A protein surface that mixes charged groups, nonpolar side chains and exposed loops poses a chemical problem: a binder must cover the oily parts without stripping polar groups of water and leaving them unpartnered. The HicA toxin of a Nitratiruptor toxin-antitoxin system presented such a surface to an 88-residue minibinder.

Target sequence: MGLHKLQKKLEKIFSHPIPANLDWRGVENLLKHLGFTVEYTKKNHIKVIDKEGKELLLIVHNHEINSKEEITKLKHFLQEHGITDQIKL

Starting binder: SAEELRRKLAELVARIRRALNAGEEVPNWMFLKLFNLVQAYVAAGGSPEEAIEFLRLLRNNRRFRRDYPENEPRVEEIIRELERAARQ

Co-folded model of the target and the binder:
Amino acid sequence: MGLHKLQKKLEKIFSHPIPANLDWRGVENLLKHLGFTVEYTKKNHIKVIDKEGKELLLIVHNHEINSKEEITKLKHFLQEHGITDQIKL
Amino acid sequence: SAEELRRKLAELVARIRRALNAGEEVPNWMFLKLFNLVQAYVAAGGSPEEAIEFLRLLRNNRRFRRDYPENEPRVEEIIRELERAARQ
Repeated sequence: MGLHKLQKKLEKIFSHPIPANLDWRGVENLLKHLGFTVEYTKKNHIKVIDKEGKELLLIVHNHEINSKEEITKLKHFLQEHGITDQIKL
Repeated sequence: SAEELRRKLAELVARIRRALNAGEEVPNWMFLKLFNLVQAYVAAGGSPEEAIEFLRLLRNNRRFRRDYPENEPRVEEIIRELERAARQ
């Protein structure tokens, strides 16, 4: 996946208002590019793990993150790592 | 504040160097965070010369050059930008 598509996905995650839905494949590709591990633990359950073992748990239905609450969790996880839409990938 | 950003910058550089020296993986987000933090430090009034010194500690690390050569151009670009800022 090209850096342009990854950059646009990062921008969408941080958009205002917070999106109600995000395509999971694009988010997964972004997270892997950033160096996070992505695990599929059980149906619709995703674990994102940093190198120090910090975890983000997400629910994905029909190939999407389907709620503002889940997208806010993703946004905060990225922010905790110093990653926002201001970063050039 | 510039002082707090300097402390965070020094801590991140030390963290990356420890990982490099231990042969541990440095995930891409840590490099991206470093680059962002350097630029934020200088934008807050921090010393471009001091920021260059932090980046040189990374660049001069043999394991960085061996294992993360894809990051070298970005480090050099930022150093050049900071050298220009230091002359102003």

All structures and binding effects described here were predicted by computation, and none should be taken as a laboratory finding. Each candidate changed the binder and was compared with the running best, initially the starting design, which could not be placed on the target with confidence.

The first candidate combined Glu25Asp, in a loop, with Lys33Glu, in helix 2, and came out behind in the prediction. It shortened one acid and reversed a charge, but neither design docked reliably, so no contact could account for the difference.

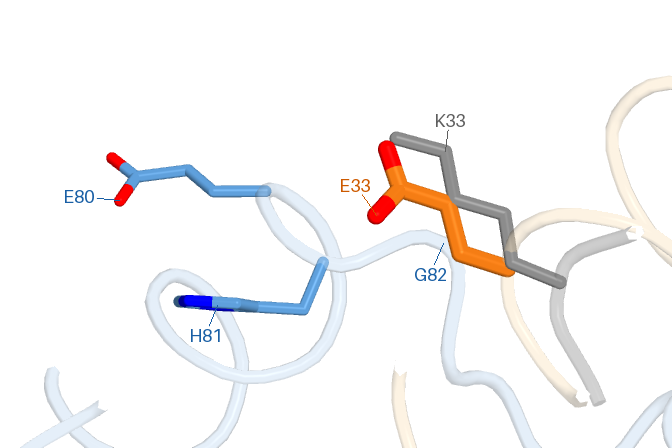
Lys33Glu is shown with target Glu80, His81 and Gly82, with the old side chain in gray, the new one in orange and target residues in blue. Here and below, any dashes link polar atoms that lie close in one sampled model; only those that persist from model to model count as bonds in the text.

Leu32Phe with Asn36Leu was predicted to diminish binding. These changes added nonpolar bulk to helix 2, yet the binder's position remained uncertain and the cause could not be traced.

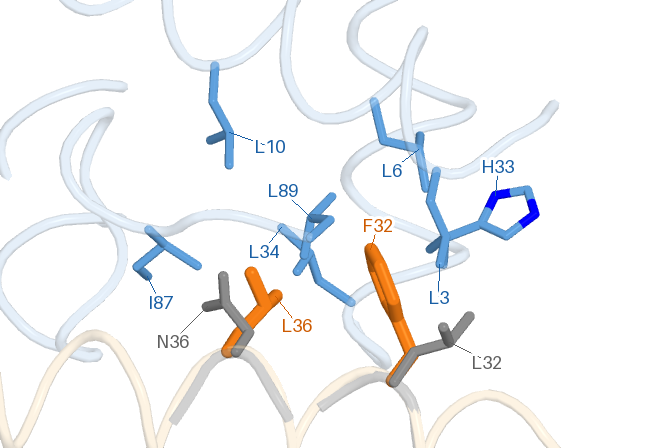
Leu32Phe and Asn36Leu are shown, with the old binder overlaid on the new pose, alongside target residues including His33, Leu34, Ile87 and Leu89.

Trp29Ala in helix 2, paired with Arg74Ser in helix 5, was disfavored by the calculation. Two large side chains were cut back, again without a dependable pose to interpret, and the starting design was kept.

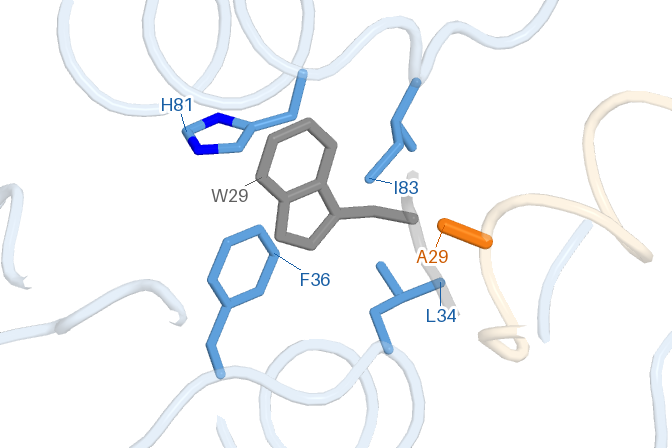
Trp29Ala is shown with target Leu34, Phe36, His81 and Ile83.

With Arg15Lys in helix 1 and Leu37Phe in helix 2, predicted binding was improved. A credible pose now emerged, in which Lys15 formed a salt bridge with target Glu52, while Phe37 made no consistent contact. The charge pairing may have helped, but the two changes were not tested separately. Both entered the running best.

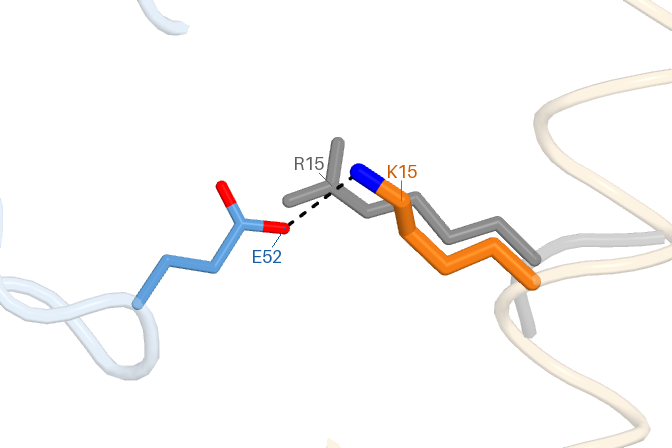
Arg15Lys is shown with target Glu52.

Glu24Arg, in the loop before helix 2, was predicted to bind more weakly. The glutamate had formed a salt bridge with target Lys51; with arginine in its place, the pose became unreliable again. Putting a positive charge opposite a lysine had probably turned attraction into repulsion.

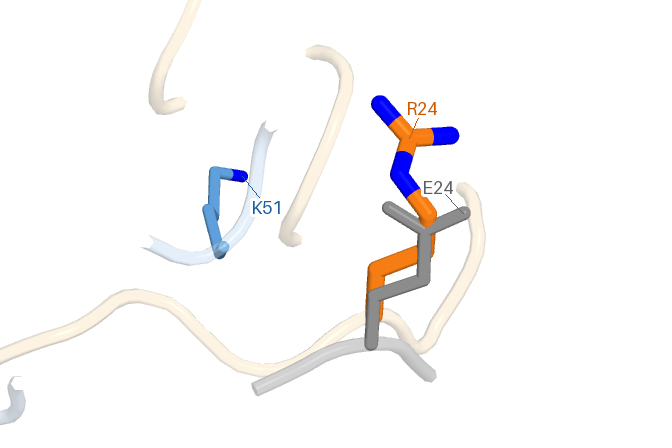
Glu24Arg is shown with target Lys51.

Glu24Ala also reduced predicted binding. Alanine kept no lasting contact with the target, and binder Leu32 lost its packing against target Ile83. Because a neutral side chain could not repel target Lys51, this suggested that the salt bridge had value of its own.

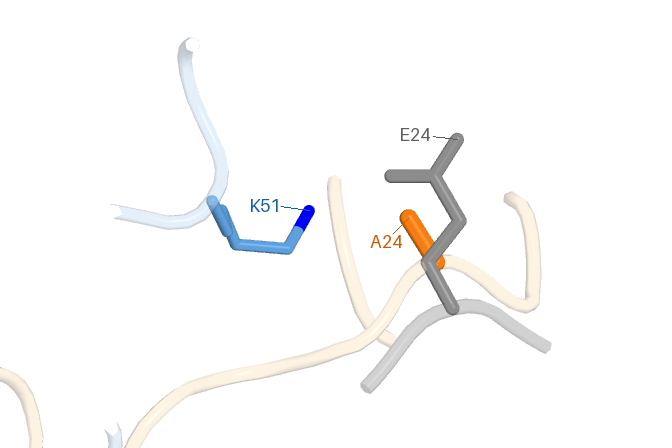
Glu24Ala is shown with target Lys51.

Asn28His, at the start of helix 2, left predicted binding essentially unchanged. Asparagine had hydrogen-bonded to target His33, including its backbone, whereas histidine simply rested against it. Both packed against target Leu34 and made a backbone-to-backbone hydrogen bond with it. Elsewhere, binder Trp29 lost contact with target Ile83, and binder Arg74 lost a hydrogen bond to the backbone of target Lys88. The new packing may have offset these losses, but the change was not kept.

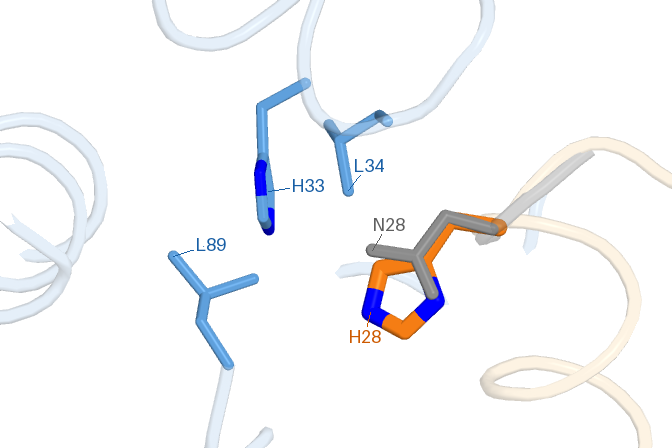
Asn28His is shown with target His33, Leu34 and Leu89.

Lys33Gly was predicted to boost binding greatly. The lysine had lain against target His81, while glycine only grazed target His81, Gly82 and Ile83. The gains appeared elsewhere: binder Lys15, Trp29 and Met30 now packed against target Glu52, Asp50 and Lys51, respectively, although the Leu32 contact with target Ile83 and the Arg74 hydrogen bond disappeared. Glycine usually destabilizes a helix, but here removing the side chain plausibly let helix 2 settle more snugly onto the target. This became the running best.

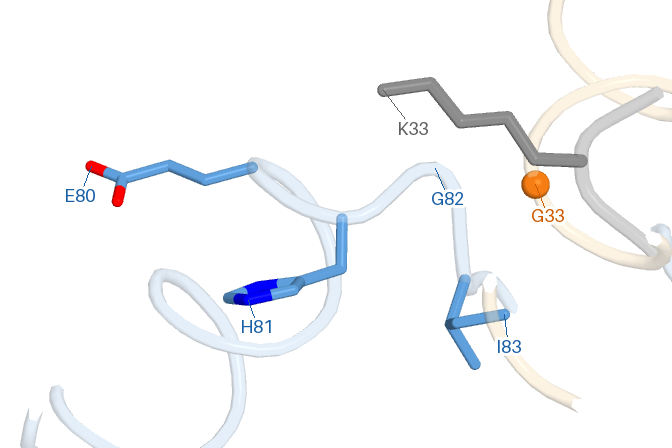
Lys33Gly is shown with target Glu80, His81, Gly82 and Ile83.

Asn60Asp, in helix 3, made no appreciable difference to predicted binding. Neither the amide nor the acid engaged the target consistently, so the added charge had no evident partner. Asn60 was retained.

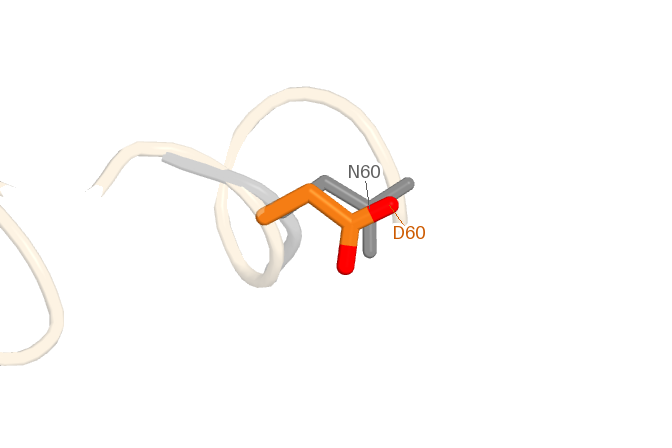
Asn60Asp is shown, with no target residue near enough to be drawn.

Trp29Tyr came out ahead in the prediction. Tryptophan had packed against target Leu34, Phe36, Asp50, His81 and Ile83, with a backbone-to-backbone hydrogen bond to Leu34. Tyrosine preserved all of this, added contact with target Gly35 and hydrogen-bonded to the backbone of target Lys51, though binder Asn28 lost its hydrogen bonds to target His33. A ring tipped with a hydroxyl seemed well suited to a partly nonpolar patch bordered by polar backbone. Tyr29 was carried forward.

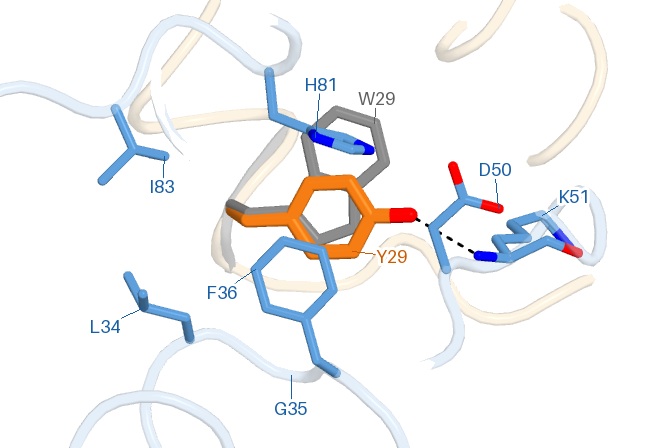
Trp29Tyr is shown with target Leu34, Gly35, Phe36, Asp50, Lys51, His81 and Ile83.

Glu25Val together with Gly33Ile was strongly disfavored by the calculation. Position 25 only brushed target Lys51 in either form, whereas Ile33 now pressed against target Gly82. Binder Asn28 regained a hydrogen bond to the backbone of target His33, but Lys15 lost both packing and salt bridge with target Glu52, and Tyr29 lost target Gly35. Branched bulk at position 33 probably displaced the binder, in keeping with the earlier gain from glycine, although valine could have contributed.

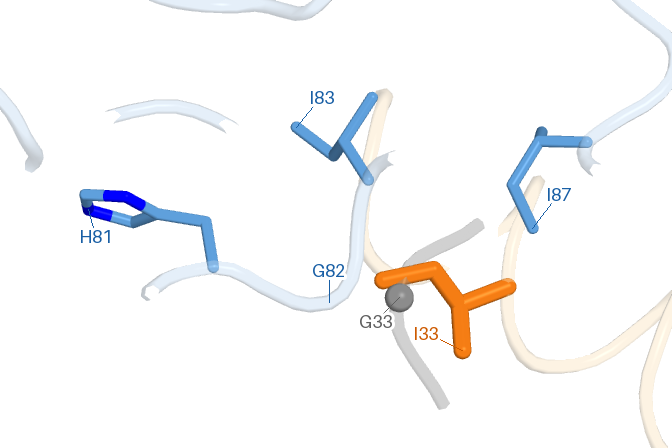
Gly33Ile is shown with target His81, Gly82, Ile83 and Ile87.

For Lys15Asp with Asn28Ser, predicted binding was about level with the running best, which stayed in place. Serine kept the packing and backbone hydrogen bond with target Leu34. Aspartate, however, replaced the salt bridge to target Glu52 with a close approach of like charges, and binder Met30 lost contact with target Lys51. The contacts did not explain this tolerance; either the bridge mattered little or serine compensated.

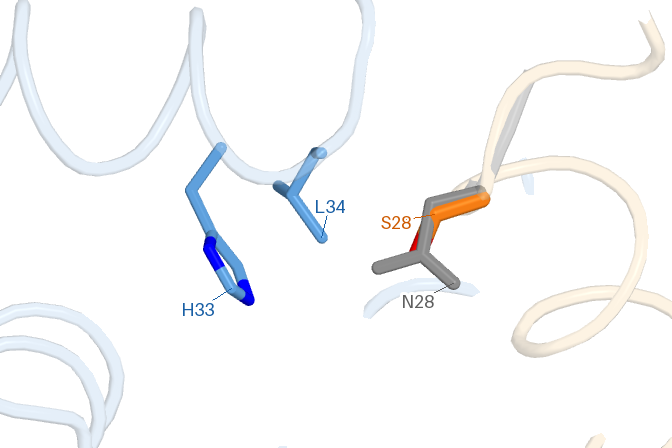
Asn28Ser is shown with target His33 and Leu34.

Leu9Ala in helix 1 and Arg87Ala in helix 5 gave a candidate predicted to bind more tightly. Neither position touched the target consistently before or after, and the only contact difference was that binder Met30 no longer packed against target Lys51. The interface thus offered no explanation, though an indirect effect on the binder's helices was possible. Both alanines joined the running best.

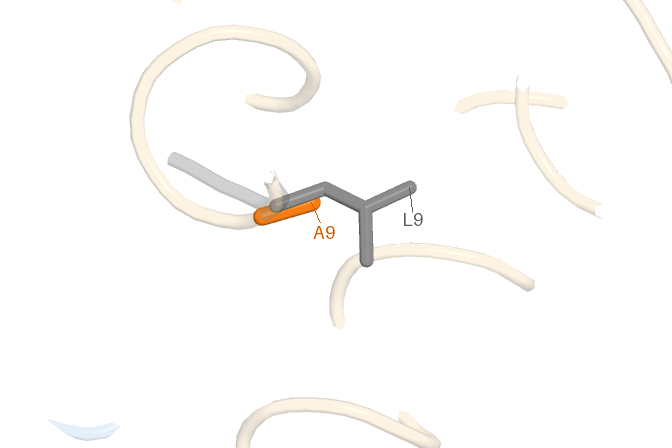
Leu9Ala is shown, with no target residue within drawing range.

Asn36Ile, in helix 2, came out behind in the prediction. Asparagine had hydrogen-bonded to target Thr84 and the backbone of target Gly82 while packing against target Ile87. Isoleucine packed against target Gln86 and Ile87, but its hydrocarbon side chain could make neither hydrogen bond. The extra packing apparently did not repay the loss of polar partners.

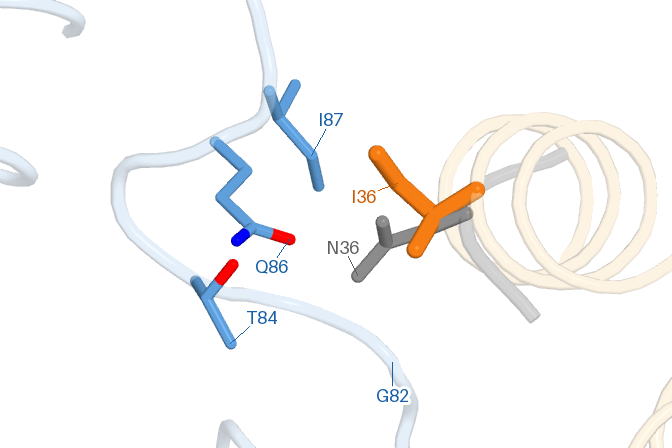
Asn36Ile is shown with target Gly82, Thr84, Gln86 and Ile87.

Lys8Glu with Lys15Arg, both in helix 1, was predicted to diminish binding. Position 8 only skimmed target Glu80 in either form, though it now carried the same charge. Arg15 still packed against target Glu52, but the salt bridge passed to binder Arg18. Binder Asn28 and Met30 also regained contacts with target His33 and Lys51, respectively. With gains as well as losses, the contacts gave no clear cause, and neither change could be singled out.

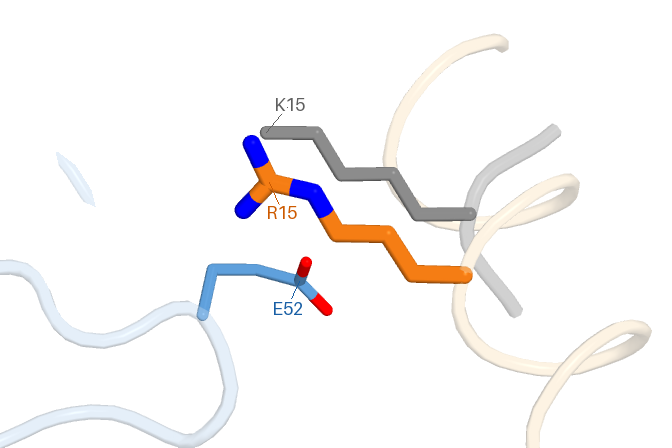
Lys15Arg is shown with target Glu52.

Predicted binding was reduced by Glu24Asp. Aspartate kept the negative charge but, being one methylene shorter, hardly reached target Lys51, and the salt bridge was lost. Binder Tyr29 also lost contact with target Gly35, while Asn28, Met30 and Leu32 gained contacts with target His33, Lys51 and Leu89, respectively. Taken with the arginine and alanine results, this implied that position 24 needed both charge and reach.

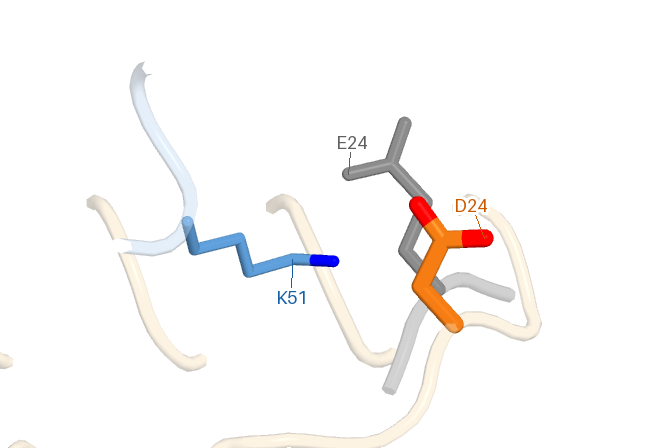
Glu24Asp is shown with target Lys51.

The best design overall carried Leu9Ala, Arg15Lys, Trp29Tyr, Lys33Gly, Leu37Phe and Arg87Ala. It was predicted to bind far more tightly than the starting design, through a confidently modelled interface.

Final binder: SAEELRRKAAELVAKIRRALNAGEEVPNYMFLGLFNFVQAYVAAGGSPEEAIEFLRLLRNNRRFRRDYPENEPRVEEIIRELERAAAQ

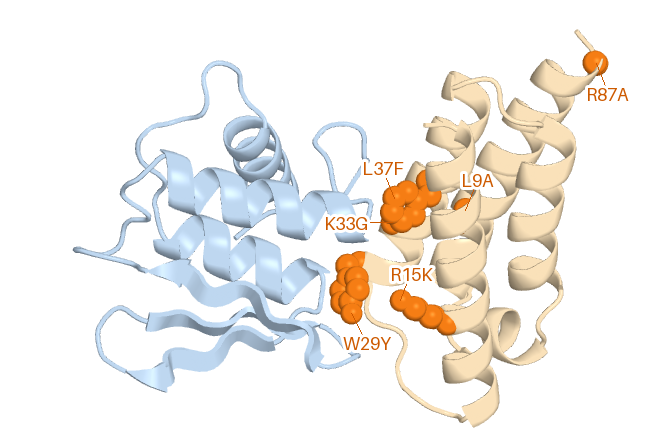
The final complex is shown with the target in pale blue, the binder in pale orange and side chains that differ from the start as orange spheres.

The predictions favored a binder that rested on helix 2 and the loop before it. Position 29 did best with tyrosine, whose ring covered the patch around target Leu34, Phe36, His81 and Ile83 and whose hydroxyl could pair with the backbone of target Lys51. Position 33 did best with glycine, leaving room beside the target's His81 to Ile83 stretch. Position 36 favored asparagine, with hydrogen bonds to target Gly82 and Thr84, and position 24 favored glutamate, long enough to meet target Lys51.

Position 28 tolerated different polar side chains while its backbone bonded to target Leu34. Binder Lys15 paired with target Glu52, although that bridge was not shown to be essential. Binder Pro27 packed against target Gly35 and Lys51, Leu32 against target Ile87, and Phe37 against target His81 and Gly82, but none was changed on its own. The predictions argued against bulk at position 33, a purely nonpolar side chain at position 36, and a shortened, neutral or positive one at position 24.